Interviewer: How does a binder grip exposed hydrophobic side chains when charged residues lie right beside them? That is the problem at this largely helical site on acyl carrier protein from Pseudomonadota.

The target sequence is: MSESTLETIREIMIDVFDLDDDFELTADTSADDIDEWDSLSHIRLVVAVERQFGIKFKNSEIEGLKNVGELVSVIDGKLG

The starting minibinder, 74 residues long, is: NNFFFEGLSPKATKEFIKELSKIRKKYREKRAKGEFSYKELREFVLEVSRVAEKYVGEEKIDEVARQLYEEIYN

Here is the predicted structure of the unmutated complex.
Amino acid sequence: MSESTLETIREIMIDVFDLDDDFELTADTSADDIDEWDSLSHIRLVVAVERQFGIKFKNSEIEGLKNVGELVSVIDGKLG
Amino acid sequence: NNFFFEGLSPKATKEFIKELSKIRKKYREKRAKGEFSYKELREFVLEVSRVAEKYVGEEKIDEVARQLYEEIYN
């Protein structure tokens, strides 16, 4: 798991979900851990990630994301 | 409903509101036709982001998108 990718995602998530600057993000973090993570903010996160990394997610990848670790894995695979 | 932002002139505010109204109408129509899945939601977010960035800045995108999204469903 790329530490740079995870830190970039953390910064995006803090902005998208209005989290505290010191929010502790792990690969296991999921929508169940964050009340602000709903259908709209999920897509907001996806779009922000696509813009940041210059990638495009398939709809199946968007629907299937279970946690931050899976998000990092998909990103790393596309950069690959 | 009222997207008031201090850094925006009355003319720019009117233009901003007009652009948001176009987006709201488009996606209400798509929802009424049963065409509002992840594909349409992604396009909605992209359209709102472009308008919000132009008039009120990147940091306001979430606020604008959330309010407009609720207006499509309410």

Designer: It has to cover the nonpolar surface without cutting charges off from water or a partner. All the structures and binding outcomes we discuss are computational predictions, not measurements.

Interviewer: So if I introduce R to F at position 42 of the binder, does binding go down?

Designer: Yes, predicted binding drops. R42, on the binder's second helix, forms a salt bridge with target E50 and a hydrogen bond to the backbone of target F57. Phenylalanine can make neither, which may explain why this design has no reliable pose.

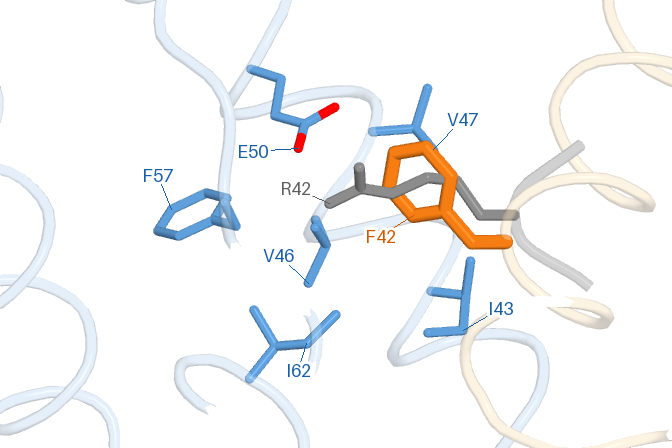
R to F at position 42, with the old side chain gray, the new one orange, and target residues including E50 and F57 blue. Each close-up shows one of several predicted models, with close polar atoms joined by dashes; the discussion ignores those that don't recur across predictions.

Interviewer: How would R to Q at position 66 change the interaction with the target?

Designer: It is predicted to weaken it. R66, on the binder's third helix, pairs with target D38 and rests against target L40. The glutamine design cannot be placed with confidence, plausibly because a neutral amide gives up that salt bridge.

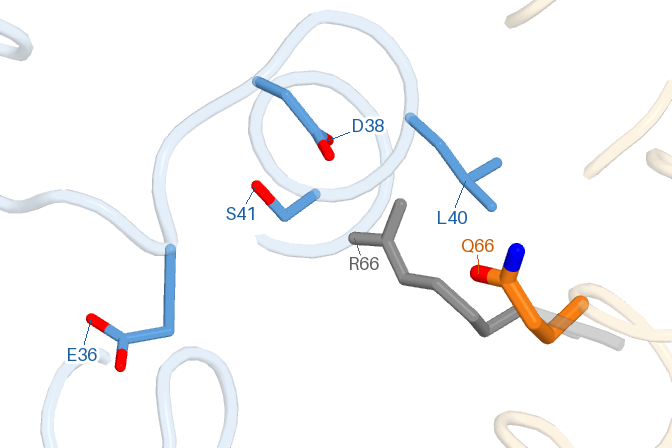
R to Q at position 66, with target E36, D38, L40 and S41.

Interviewer: Is the design with S to W at position 49 a better binder than the running best?

Designer: No, they're predicted to be on par. The serine makes no consistent contact, while tryptophan reaches target V47, A48 and R51. The added contact brings no evident benefit, so the starting design remains the running best.

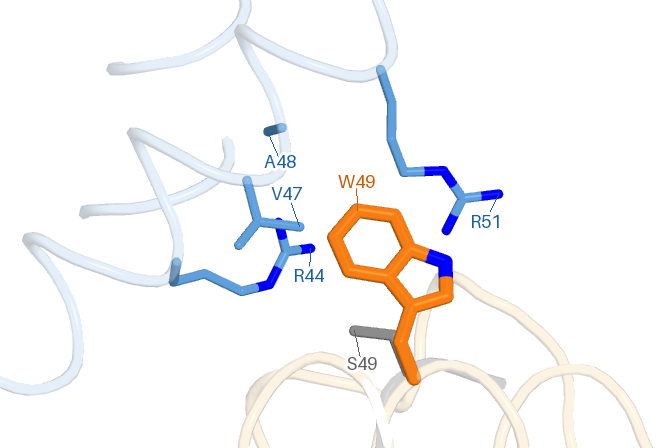
S to W at position 49, with target R44, V47, A48 and R51.

Interviewer: Estimate whether L to Y at position 41 improves, impairs, or maintains binding.

Designer: It likely impairs binding, by the prediction. Binder L41 sits against target S39, L40 and I43. Tyrosine may be too bulky for that spot, though there is no dependable pose to show it.

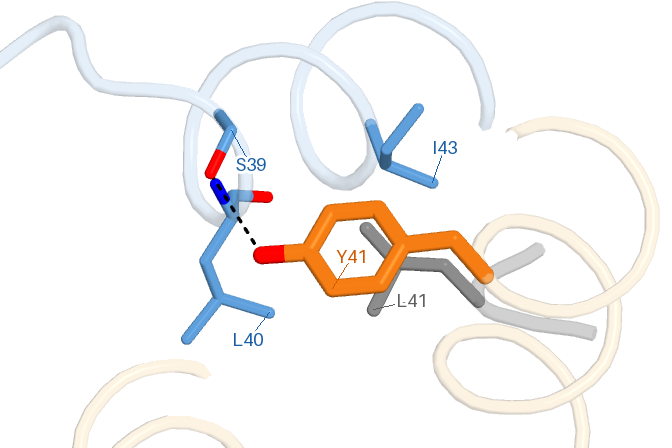
L to Y at position 41, with target S39, L40 and I43.

Interviewer: If I introduce L to N at position 41 instead, does binding go down?

Designer: Yes, it drops in the prediction, and no convincing bound arrangement emerges. A small polar amide is presumably a poor replacement for leucine against the target's nonpolar L40 and I43.

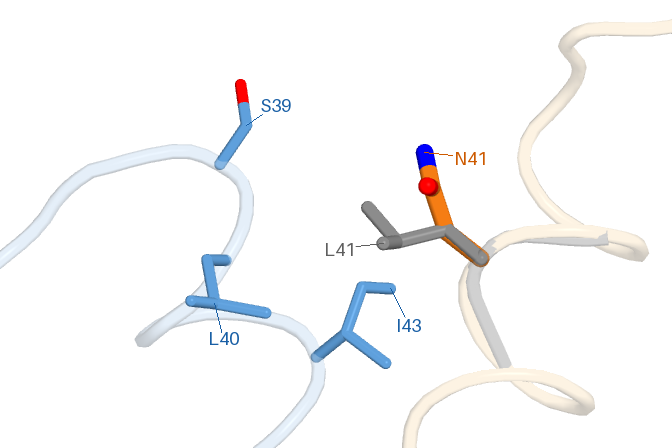
L to N at position 41, laid onto the earlier design's pose, with target S39, L40 and I43.

Interviewer: How would Y to R at position 38 change the interaction?

Designer: It is expected to weaken it. Y38, on the binder's second helix, lies against target I43 and E63. Arginine could in principle pair with that glutamate, but the design's placement is uncertain. The ring's packing may matter more than a complementary charge.

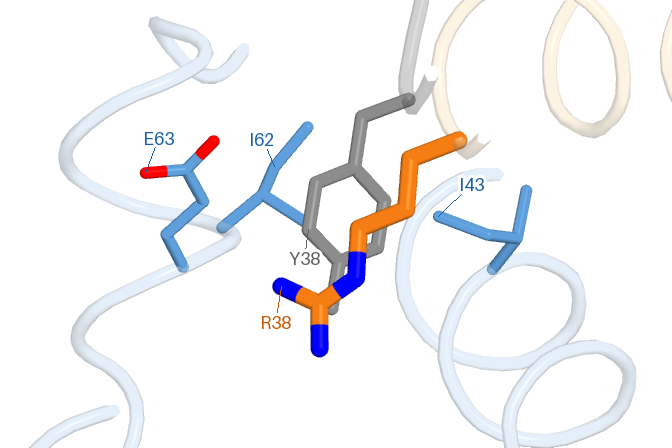
Y to R at position 38, with target I43, I62 and E63.

Interviewer: Take L to I at position 41, R to P at position 42 and E to S at position 53 together. Is that a better binder than the running best?

Designer: No, it's predicted to be poorer, with no trustworthy pose. It gives up the salt bridges from binder R42 to target E50 and from binder E53 to target R51, and proline may disturb the helix. No single substitution can be blamed, and none is kept.

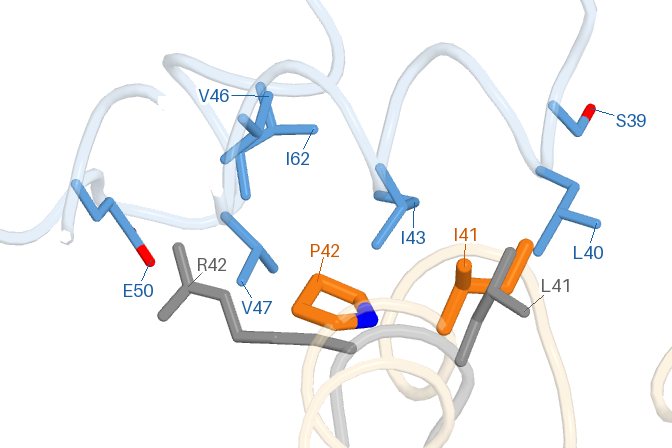
R to P at position 42 and L to I at position 41, laid onto the earlier design's pose, with target residues including L40, I43 and E50.

Interviewer: Estimate whether V to F at position 45 improves, impairs, or maintains binding.

Designer: It likely improves it, and the predicted gain is large. Both side chains reach from the second helix to target I43, R44 and V47, so I infer that the larger ring fills the same space more completely. The gain comes even though binder E53 loses its salt bridge with target R51 and binder R42 now lies near the positive target K56. This becomes the running best.

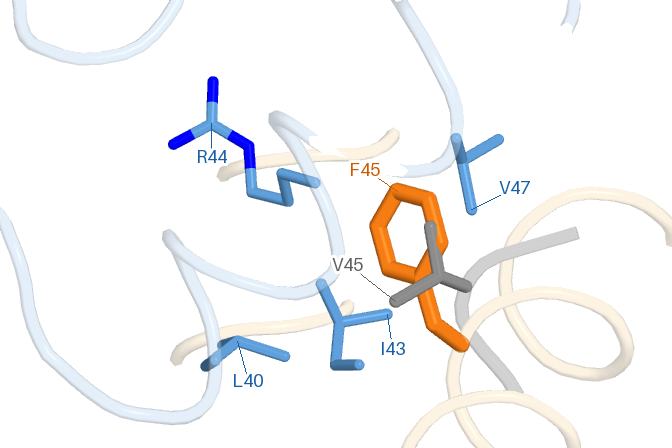
V to F at position 45, with target L40, I43, R44 and V47.

Interviewer: So if I add I to L at position 61, does binding go down?

Designer: No, predicted binding holds steady. Binder I61, on the third helix, touches target R44 in the starting design, but with F45 in place neither isoleucine nor leucine keeps a steady contact. Isoleucine stays.

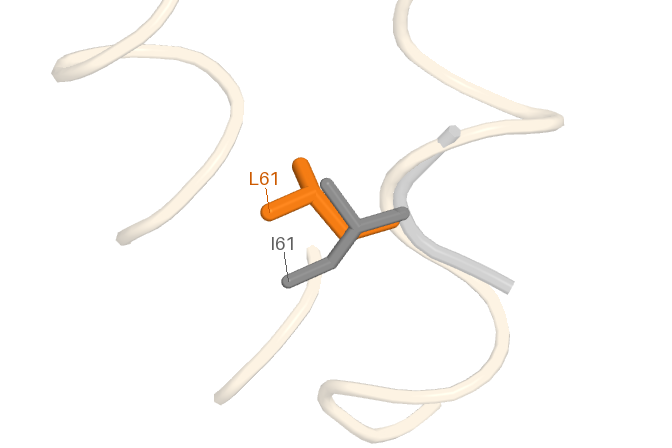
I to L at position 61, with no target residue close enough to be drawn.

Interviewer: How would R to N at position 66 change the interaction?

Designer: It would weaken it, according to the prediction. The salt bridge with target D38 disappears, and where arginine leans on target L40, asparagine only grazes that residue and target R44. It seems to lack both the charge and the reach.

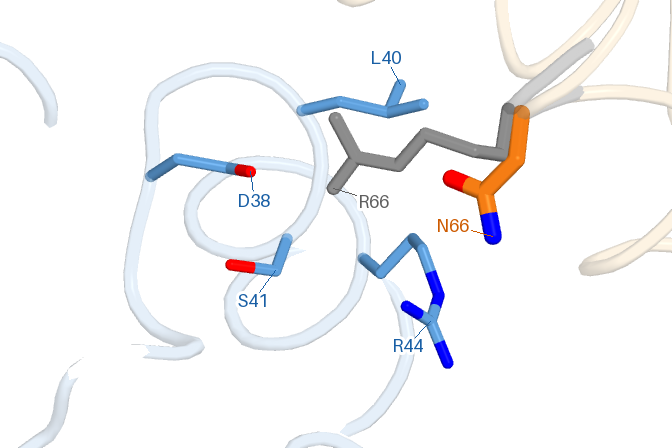
R to N at position 66, with target D38, L40, S41 and R44.

Interviewer: Is the design with L to M at position 41 better than the running best?

Designer: No, it's a poorer binder as modelled. Methionine keeps leucine's contacts with target S39 and I43 but loses target L40. Being hydrophobic is apparently not enough here, and a branched shape may fit better.

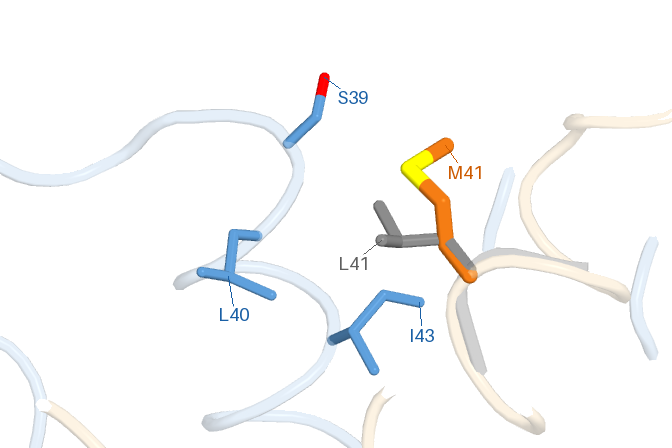
L to M at position 41, with target S39, L40 and I43.

Interviewer: Estimate the combined effect of Y to L at position 38, D to E at position 62 and R to K at position 66.

Designer: They likely impair binding, as computed. Leucine retains the tyrosine's contacts with target S39, I43 and E63, but not those it makes with target H42 and I62 in the running best. On the third helix, glutamate preserves the aspartate's salt bridge with target R44 but approaches the negative target D18. Lysine loses target D38 and L40 and sits near the positive target R44. Any of these could contribute, and none is carried forward.

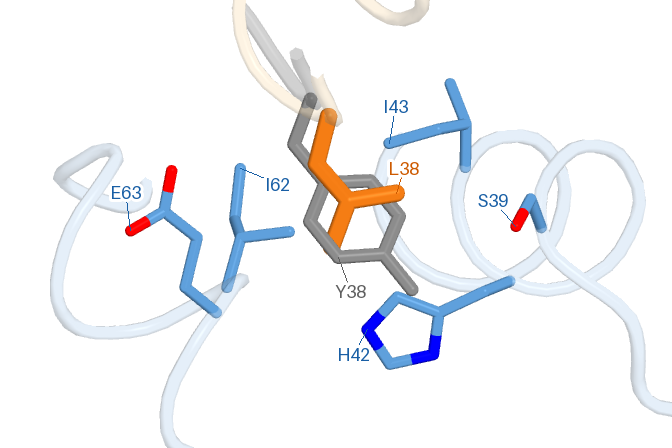
Y to L at position 38, with target S39, H42, I43, I62 and E63.

Interviewer: If I introduce L to I at position 41 by itself, does binding go down?

Designer: No, predicted binding goes up. Isoleucine holds on to target L40 and I43 and gives up target S39, so the contacts alone don't explain the gain. Branching closer to the backbone may suit those two nonpolar residues. I41 joins F45 in the running best, although it also appears in the poorer design containing proline.

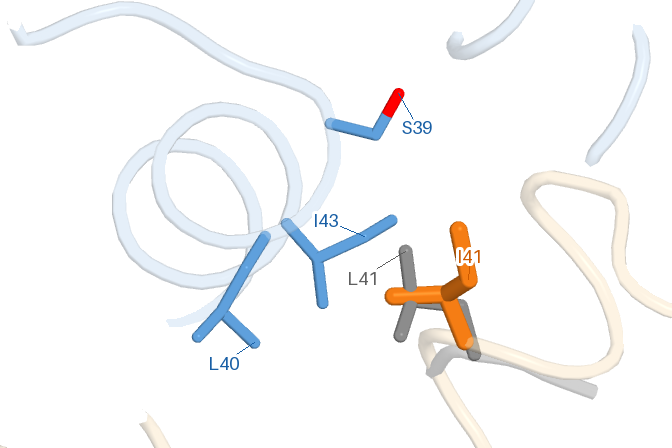
L to I at position 41, with target S39, L40 and I43.

Interviewer: How would R to H at position 66 change the interaction?

Designer: It would weaken the modelled interaction. Histidine loses the salt bridge with target D38 and merely brushes target L40. Shorter than arginine and mostly neutral, it probably shares the shortcomings of glutamine and asparagine.

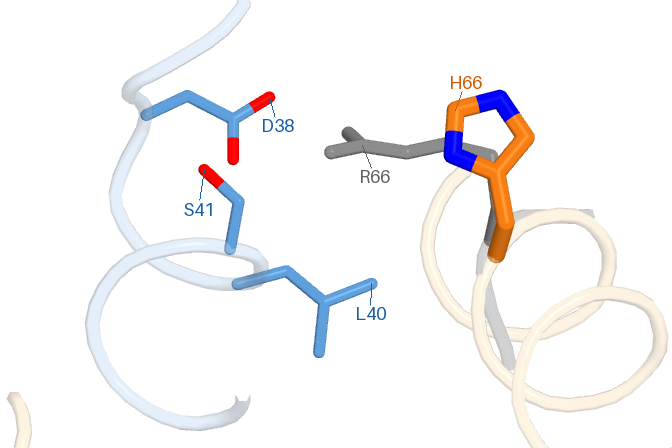
R to H at position 66, with target D38, L40 and S41.

Interviewer: Is the design with S to D at position 9, R to Y at position 42 and E to T at position 53 better than the running best?

Designer: Yes, it's predicted to be the better binder, and all three substitutions are kept. Binder position 9, in a loop, and position 53 have no lasting target contact before or after. At position 42, tyrosine keeps target I43 and I62, adds target V46 and V47, and replaces the salt bridge to target E50 with a hydrogen bond. The backbone bond to target F57 goes, as does the like charge near target K56.

Tyrosine is a plausible source of the gain, but no design isolates it. Its hydroxyl might explain the contrast with phenylalanine at this position, though those designs differ elsewhere too.

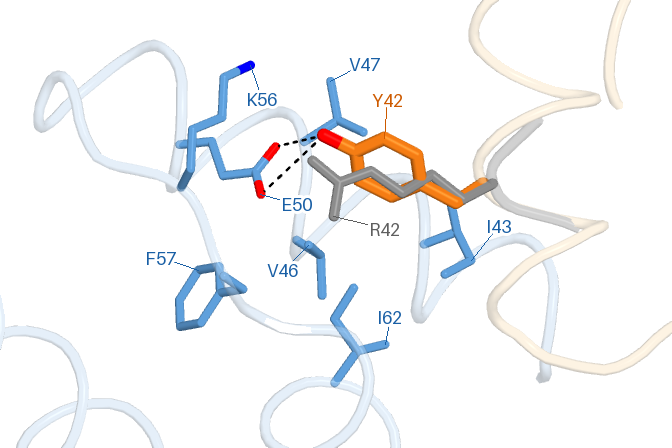
R to Y at position 42, with target residues including I43, V46, V47, E50 and I62.

Interviewer: Estimate whether F to L at position 45 improves, impairs, or maintains binding.

Designer: It likely impairs it, with a large predicted loss. Leucine still meets target I43 and R44 but misses target V47, and binder Y42 loses contact with target I62. The ring may both fill this space and help seat its neighbour.

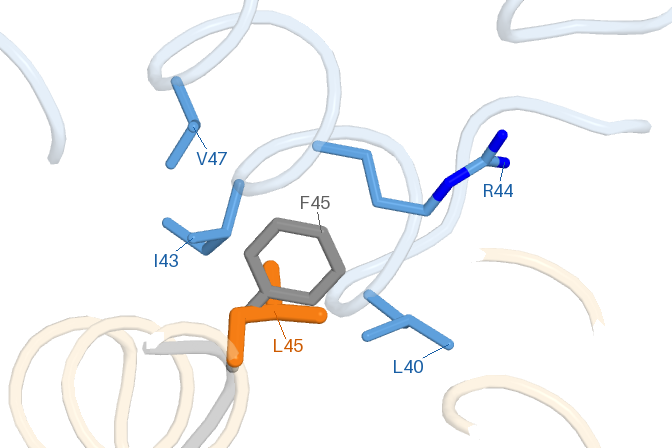
F to L at position 45, with target L40, I43, R44 and V47.

Interviewer: So if I introduce F to Q at position 45, does binding go down?

Designer: Yes, predicted binding drops sharply, leaving no credible pose. A flexible polar side chain presumably cannot replace the ring against target I43, R44 and V47. F45 stays.

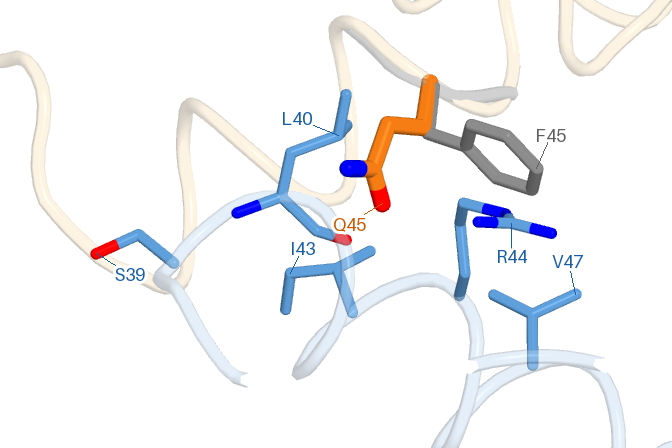
F to Q at position 45, laid onto the earlier design's pose, with target residues including I43, R44 and V47.

Interviewer: Which design is best overall?

Designer: The one combining S to D at position 9, L to I at position 41, R to Y at position 42, V to F at position 45 and E to T at position 53. It is predicted to bind far better than the start, and its interface is modelled with confidence.

Its sequence is: NNFFFEGLDPKATKEFIKELSKIRKKYREKRAKGEFSYKEIYEFFLEVSRVATKYVGEEKIDEVARQLYEEIYN

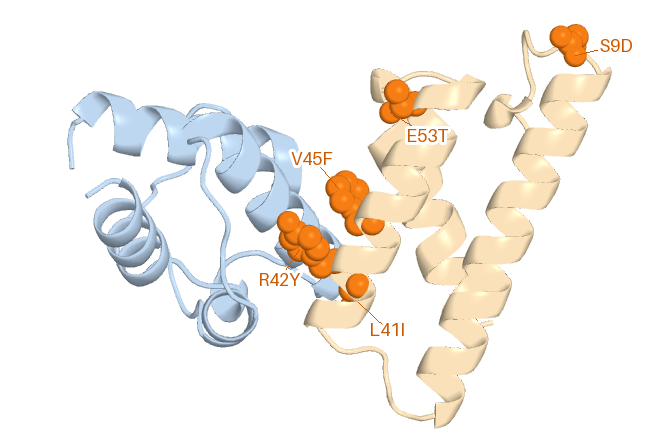
The whole final complex, with the target pale blue, the binder pale orange, and side chains that differ from the start as orange spheres.

Interviewer: What does this target want from a binder?

Designer: The predictions favor a second helix that surrounds target I43 with aromatic and branched side chains. Position 45 shows the largest effects, preferring phenylalanine by far to valine, leucine or glutamine. Position 41 prefers isoleucine, then leucine, over tyrosine, asparagine or methionine. Tyrosine at 38 spreads from target I43 to E63, and tyrosine at 42, supported only in combination, joins nonpolar packing to a hydrogen bond with target E50.

On the third helix, the favored design matches charges. Binder D62 pairs with target R44 and binder R66 with target D38, while binder R66 and Y69 cover target L40. The predictions argue against shorter, neutral residues at 66, arginine at 38 and, at least in the starting design, phenylalanine at 42. They favor a closer fit on the central hydrophobic patch, while extra contact from position 49 makes little difference.